Designing a minibinder for a C-deglycosylation enzyme beta subunit

The starting design is a helical minibinder of 66 residues that lays its first helix across the target, the beta subunit of a C-deglycosylation enzyme from Bacillota. All structures and outcomes here come from computation, not laboratory measurement.

Target sequence: MAFAMRMKLNNQIIKEDSFKSMYINGKKHGFEFDVQLAYYRGHYLSDIDLLEVYCDGEKMPEEAVTFELNGKEMPIYKLKYAVTEFWSQVQLAKIRVIKKDGLDVGEHELELKLMLRVPYMQMGPDHQYMPLDSGDTVTVTIND

Starting design: QELTKEDIENIERIVQYLVSKIKRSKKSDKEKRKEFIKDILDYIEDFNEESLEVFMSLLGSMMKSQ

Predicted structure:
């Protein structure tokens, strides 16, 4: 991975208290959680260069992950085309992950790899943008 | 046996995942079909009759739209 800028504000990127299992008729089929940007400026969704979810060290399949902002839920591969969808630093986005049987009771490590480009920090004529590391890793506790 | 709105939305998400997975796969047609069938069987094994009906209806609809 290339070197990236990382800024930390006094807020969580992964909102641990938002984590919950997703159910169909009382049986787990995945989980969801909210994400807030770690940067004081917003980004268009097309500025997201990488979004991956790891659970207990296992990468979740890209097709199993969706991103929702302002009531619009989309698969990860469509984010780069979302040139008119703006994510402000005060908004929560929701990530959902389909995982058969969800997560077992106990503690799990949830890792979000999230890389954004900072379009106003263009370096030179090659249009090289400063990458912004907005990822996070938290421990979630499943009680149900 | 009544499904909630949330139940139906989550069934839809599973269908979208499975359809996206087969559509975007780089594997041979035979391997894609084998995995698709296996995935379907794995998910529906725990569905009640109402959940299965919703799943199969959405799967048929989404496969046609692709």
């Amino acid at each position: 991975m290339a070197f990236a800028m990382r800024m930390k504000l006094n807020n969580q990127i992964i909102k641990e208290d938002s984590f919950k299992s997703m159910y169909i008729n009382g049986k787990k089929h995945g989980f969801e959680f909210d994400v807030q940007l770690a940067y004081y400026r917003g980004h268009y969704l097309s500025d997201i260069d990488l979004l991956e979810v790891y659970c207990d060290g296992e990468k979740m399949p890209e097709e199993a992950v969706t991103f929702e902002l302002n009531g619009k839920e989309m698969p990860i591969y469509k984010l780069k085309y979302a040139v008119t969808e703006f994510w402000s630093q005060v908004q929560l986005a929701k990530i959902r992950v389909i995982k058969k049987d969800g997560l077992d009771v106990g503690e799990h490590e949830l890792e979000l790899k999230l890389m954004l480009r900072v379009p106003y920090m263009q370096m030179g004529p090659d249009h090289q943008y400063m990458p912004l590391d907005s990822g996070d890793t938290v421990t979630v506790t499943i009680n149900d | 046996q009544e499904l909630t709105k949330e139940d139906i939305e989550n069934i839809e998400r599973i269908v979208q995942y499975l359809v996206s997975k087969i559509k975007r796969s780089k594997k041979s047609d035979k391997e894609k079909r084998k995995e698709f069938i296996k995935d379907i069987l794995d998910y529906i094994e725990d569905f009640n009759e109402e959940s299965l009906e919703v799943f199969m209806s959405l799967l048929g609809s989404m496969m046609k739209s692709q």

Early in binder helix 1, D7, N10 and I11 gather around target I24, on a strand. Midway, binder R13 forms a salt bridge with target E73 and joins binder I14 and Y17 against target I98. Farther along, binder S20, K21 and R24 face an acidic helical patch formed by target E62 and E63. From helix 2 and the following loop, binder D42, Y43 and D46 reach target K100. Each step edits the baseline, the best design so far.

1. Is the R13→L, R24→K variant an improvement on the baseline? Prediction: No, a large step backward. In the baseline, these helix 1 arginines pair with acids, R13 with target E73 and R24 with target E62 and E63. The variant cannot be placed reliably, so its contacts are unknown. Leucine has no charge and lysine has less reach than arginine, so either edit could be responsible.

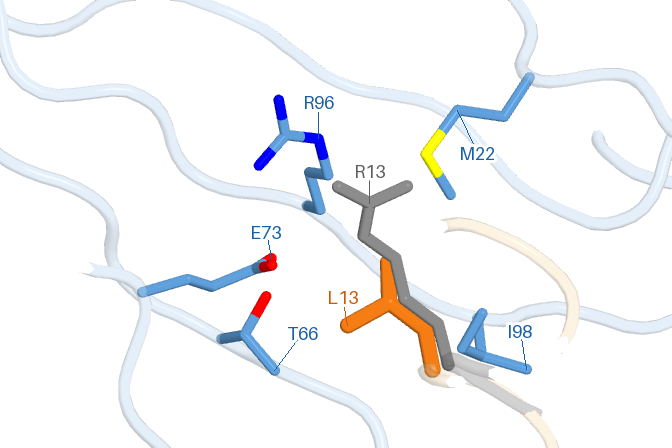
Binder R13→L near target E73, R96 and I98, with the old side chain gray, the new one orange and target residues blue. These views use one predicted model apiece and draw its polar contacts as dashes; the discussion ignores those that don't recur across predictions.

2. Does the N10→H, D46→S variant gain or lose predicted affinity? Prediction: It loses affinity. Histidine in helix 1 lies against target M22, I24 and H29 but lacks asparagine's hydrogen bond to the target Y23 backbone. Serine in the binder loop trades salt bridges with target K27 and K100 for a backbone hydrogen bond to K27. The added packing apparently cannot repay the polar losses.

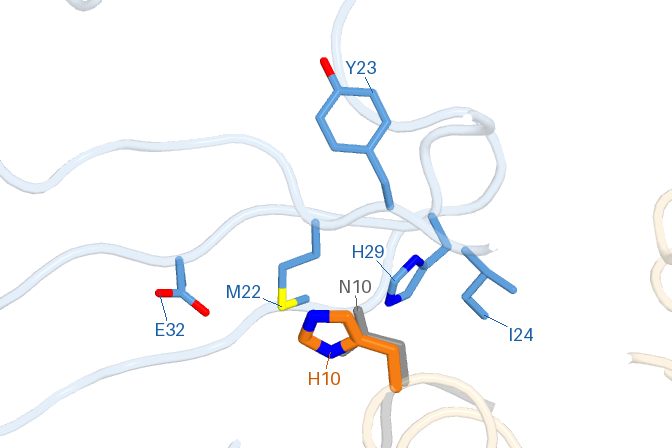
Binder N10→H beside target M22, Y23, I24 and H29.

3. True or false: the E6→A, I11→Q variant and the baseline are expected to bind about equally? Prediction: False; the variant binds far worse. Binder position 6 only grazes target Y23 with either side chain. Position 11 still meets target I24, but now sets a polar amide against a hydrocarbon, a plausible cause that this pair of edits cannot isolate.

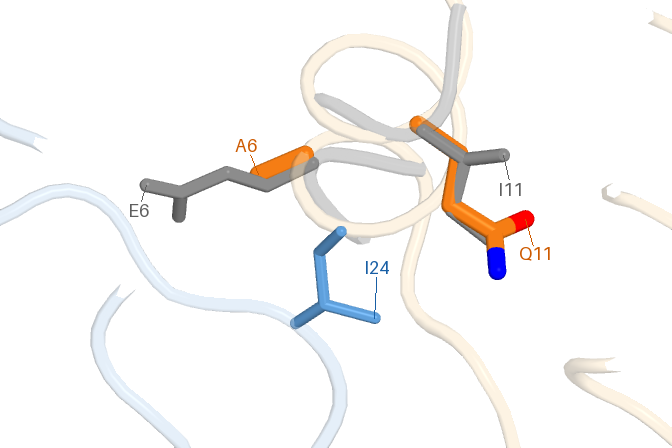
Binder I11→Q and E6→A, shown with target I24.

4. What is the call on D7→F with K21→Y: keep, cut or indifferent? Prediction: Cut; binding worsens sharply. Phenylalanine rests on target I24 and N25 but gives up aspartate's hydrogen bond to the N25 backbone. Tyrosine stays against target E63 without lysine's complementary charge. Binder R13 and I14 also lose contact with target I98, suggesting that the rings shift helix 1.

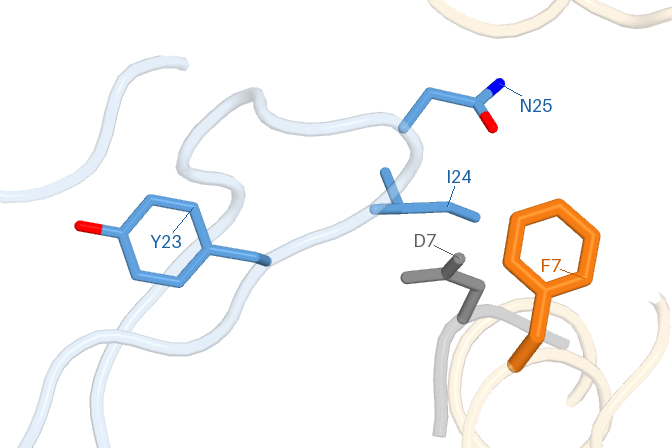
Binder D7→F beside target Y23, I24 and N25.

5. Would the R13→K, D42→F variant be expected to bind more weakly or more strongly than the baseline? Prediction: Much more weakly, most likely. Lysine keeps the salt bridge to target E73 and remains near the positive target R96, but loses arginine's packing against target E73 and I98. On helix 2, phenylalanine still touches target K100 and adds a backbone hydrogen bond, while removing a negative charge. Either loss could matter.

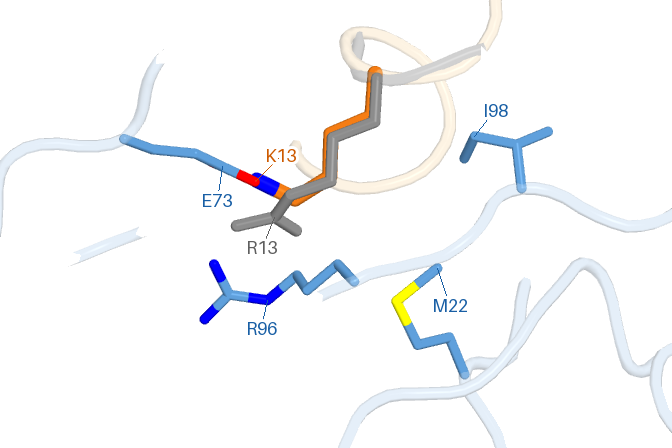
Binder R13→K among target M22, E73, R96 and I98.

6. Does E6→Q with R13→K improve on the baseline? Prediction: No, it falls far behind. No dependable bound arrangement emerges, leaving no new contacts to inspect. Binder E6 is peripheral in the baseline, whereas R13 lies across target E73, R96 and I98. Suspicion therefore falls on the loss of arginine's broad, flat charged group, although it has not been replaced alone.

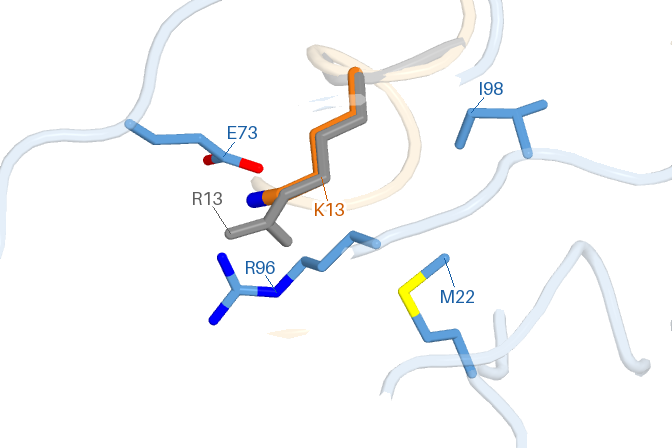
Binder R13→K, with target E73, R96 and I98 nearby.

7. Does K21→I with R24→I gain or lose modelled affinity? Prediction: It loses a great deal. Binder position 21 nearly withdraws from target E63, and position 24 exchanges its salt bridges and its contact with target Y77 for simple packing against E63. Stripping positive charge from this end of helix 1 probably suits the acidic patch poorly.

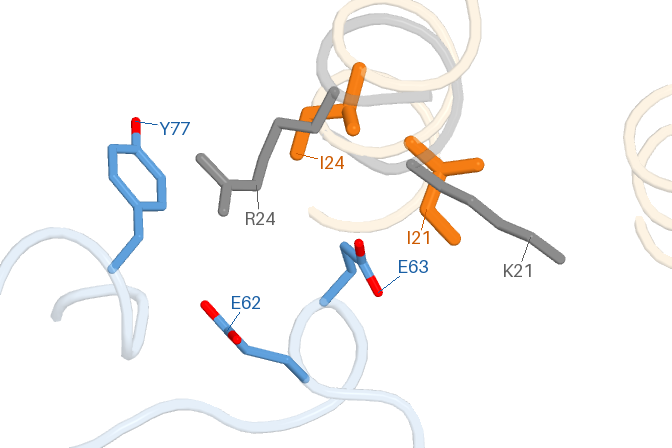
Binder R24→I and K21→I opposite target E62, E63 and Y77.

8. True or false: the D7→V, Y17→M variant matches the baseline in computed binding? Prediction: False; the variant binds worse. Methionine, midway along helix 1, touches target E63, A64 and I98 just as tyrosine does. Valine retains contact with target I24, but its side chain cannot hydrogen bond to the target N25 backbone. That loss may contribute, as may the broken salt bridge between binder R24 and target E63.

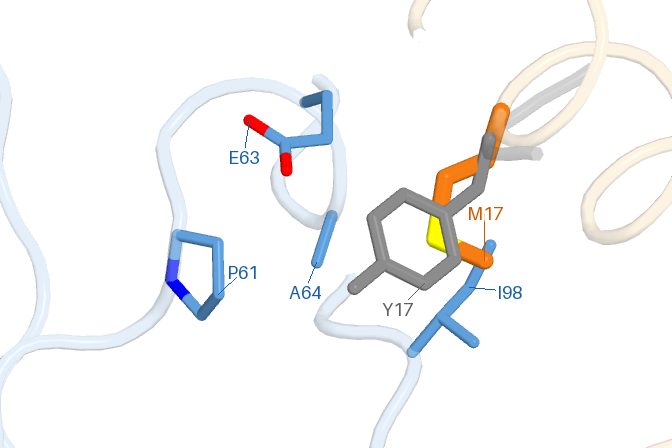
Binder Y17→M near target P61, E63, A64 and I98.

9. Keep, cut or indifferent: Y17→H with D42→E? Prediction: Cut; binding worsens. Histidine preserves tyrosine's partners and adds a hydrogen bond to the target E63 backbone, while glutamate stays against target K100. Elsewhere, binder R13 parts from target I98, binder S20 from target E63, and binder R24 loses its salt bridge to target E62. These scattered losses may outweigh the gains.

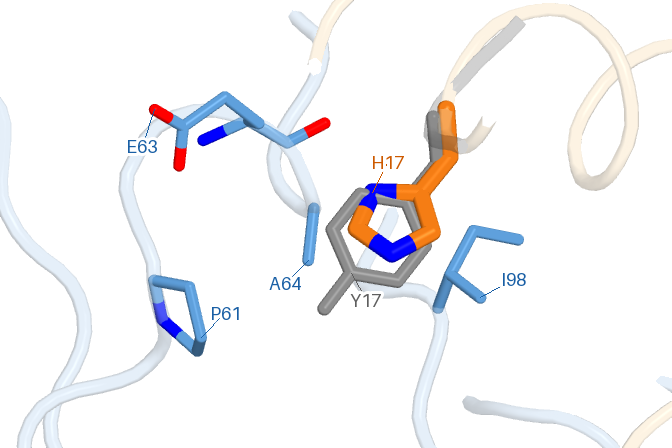
Binder Y17→H beside target E63, A64 and I98.

10. Would S20→L with R33→L make predicted binding weaker or stronger? Prediction: Stronger, most likely. Serine on helix 1 touches only target E63, whereas leucine also reaches target Y77, whose aromatic ring suits a nonpolar neighbor. Binder position 33, on helix 2, has no lasting target contact before or after. L20 is the likelier contributor, though the edits are not separated. Both carry forward into the new baseline.

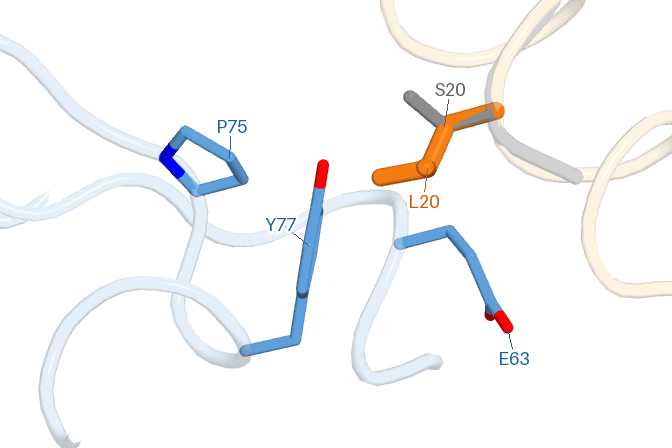
Binder S20→L near target E63, P75 and Y77.

11. Is Y17→V with F36→L an improvement on this baseline? Prediction: Yes, an improvement. Compact valine meets target E63, A64 and I98 as tyrosine does, and binder position 36 on helix 2 stays off the interface. Binder E45 gains a salt bridge to target K100 and binder D46 a hydrogen bond to target H29, though binder R24 loses its bridge to target E63. Either edit might let the helices settle differently, and both join the baseline.

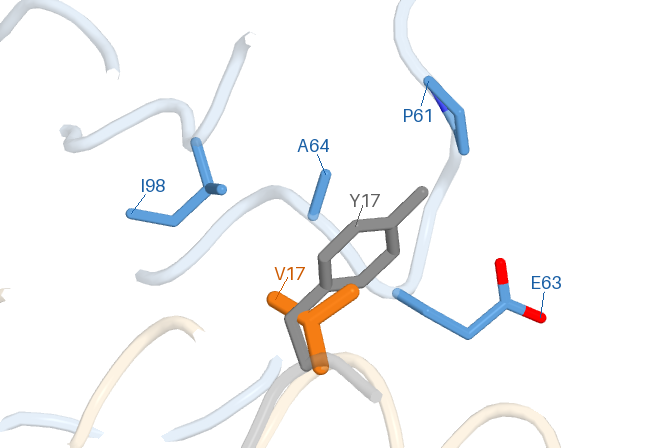
Binder Y17→V facing target E63, A64 and I98.

12. Does D7→E with V17→Y gain or lose predicted affinity? Prediction: Neither; affinity is about unchanged. Glutamate preserves aspartate's contact with target I24 and its hydrogen bond to the target N25 backbone. Tyrosine meets the same target residues as valine, which cautions against crediting valine alone for step 11. The baseline retains D7 and V17.

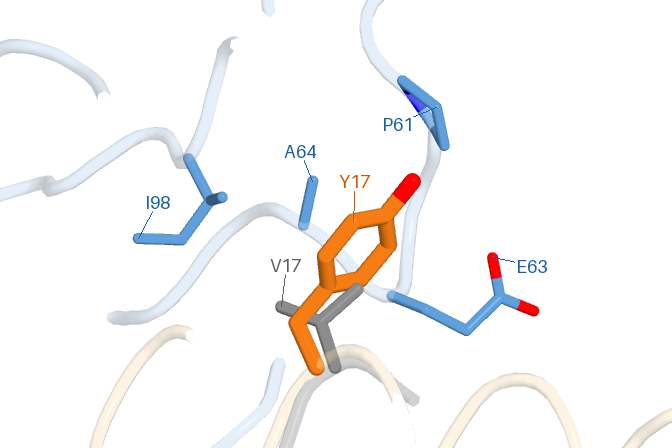
Binder V17→Y near target P61, E63, A64 and I98.

13. True or false: the L3→S, V17→D variant is expected to bind about as well as the baseline? Prediction: False; it binds far worse. Serine in the binder's opening loop replaces packing against target N25 with a hydrogen bond. Aspartate bonds to the target A64 backbone but abandons valine's contacts with target E63 and I98. A negative charge probably fits badly between an acid and a nonpolar side chain.

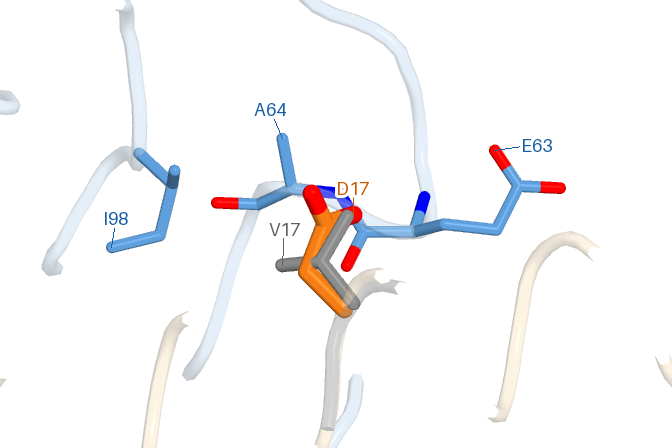
Binder V17→D beside target E63, A64 and I98.

14. What is the call on E6→F with K23→F: keep, cut or indifferent? Prediction: Cut; binding worsens. Neither ring on helix 1 finds a firm partner. Binder position 6 still only brushes target Y23, while position 23 loses lysine's hydrogen bond to target Y77. That missing bond is the most visible candidate for the decline.

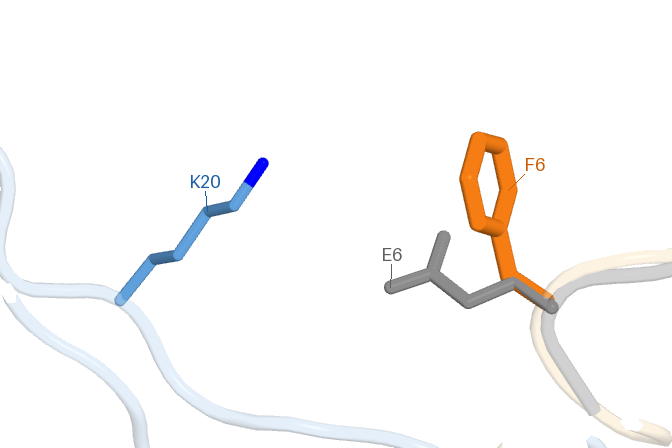
Binder E6→F, shown with target K20.

15. Would D42→W with S51→L make modelled binding weaker or stronger? Prediction: Weaker, most likely. Tryptophan keeps the backbone hydrogen bond to target K100 and adds packing there. Leucine on helix 3 presses against target I24 and N25, which serine only skims. However, binder F47 leaves target I24 and binder D46 loses its hydrogen bond to target H29, so the extra bulk may displace the loop between the edits.

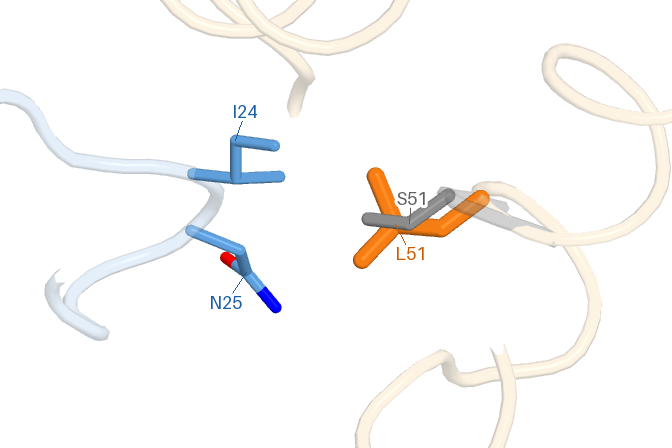
Binder S51→L beside target I24 and N25.

16. Does L20→A with K23→R improve on the baseline? Prediction: No, a step backward. Alanine still touches target E63 but falls short of target Y77. Arginine keeps lysine's charge yet fails to reproduce its hydrogen bond to that tyrosine. Both edits loosen contact with target Y77, supporting the inference that it is a useful anchor.

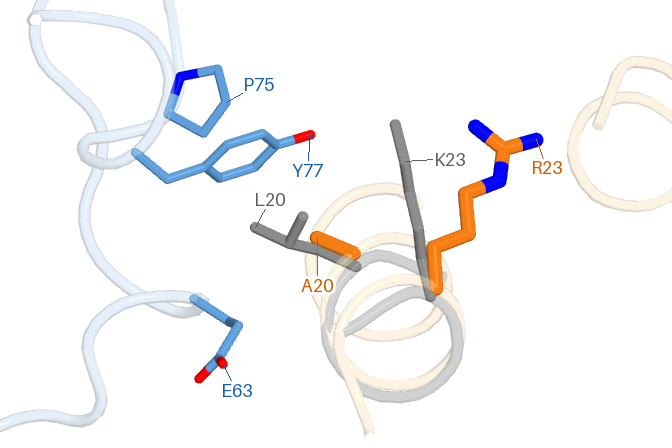
Binder L20→A and K23→R near target E63, P75 and Y77.

17. Does L20→N with R24→G gain or lose computed affinity? Prediction: It loses heavily. Polar asparagine makes only glancing contact with target E63, P75 and Y77 in place of leucine's packing. Glycine gives up arginine's salt bridge to target E62 and its contact with target Y77, and may also fray the end of helix 1.

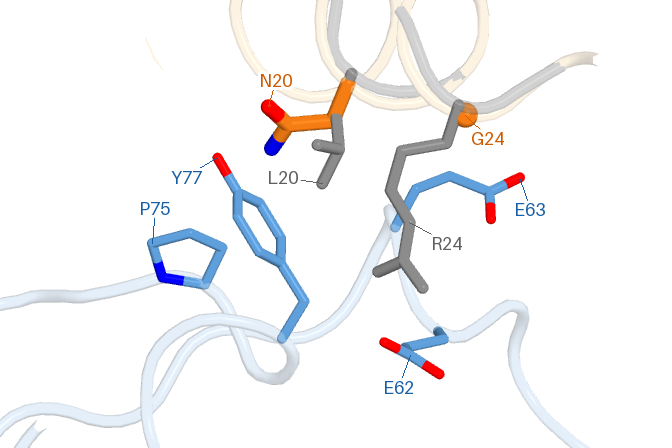
Binder L20→N and R24→G opposite target E62, E63, P75 and Y77.

The best design overall comes from step 11 and carries S20→L, R33→L, Y17→V and F36→L. It is predicted to bind far better than the starting design, with a confidently modelled interface.

Final design: QELTKEDIENIERIVQVLVLKIKRSKKSDKEKLKELIKDILDYIEDFNEESLEVFMSLLGSMMKSQ

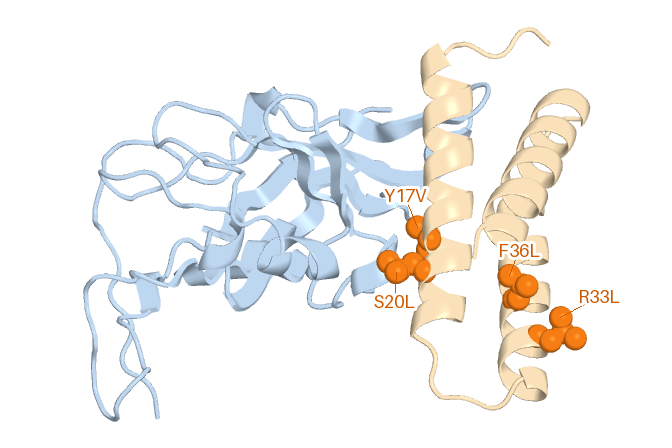
The whole final complex, with the target pale blue, the binder pale orange and side chains that differ from the start as orange spheres.

The predictions favor a binder whose first helix runs from target I24, across I98, to Y77. Because the edits come in pairs, preferences at single positions remain inferences. Near target I24, the favored pattern is aspartate or glutamate at binder position 7 and asparagine at 10, each bonding to the target backbone, with nonpolar I11 alongside. In the middle, it is binder R13 against target E73, with binder I14 and valine or tyrosine at 17 covering target I98. At the far end, binder L20 and K23 engage target Y77 while binder R24 pairs with target E62. Binder Y43, E45, D46 and F47 add support around target I98, K100 and H29.

The predictions argue against replacing binder R13 or R24, even with lysine, placing an acid at 17, or putting a small or polar residue at 20. They also discourage trading hydrogen bonds for nonpolar bulk at binder positions 7 and 23, and enlarging positions 42 and 51 together.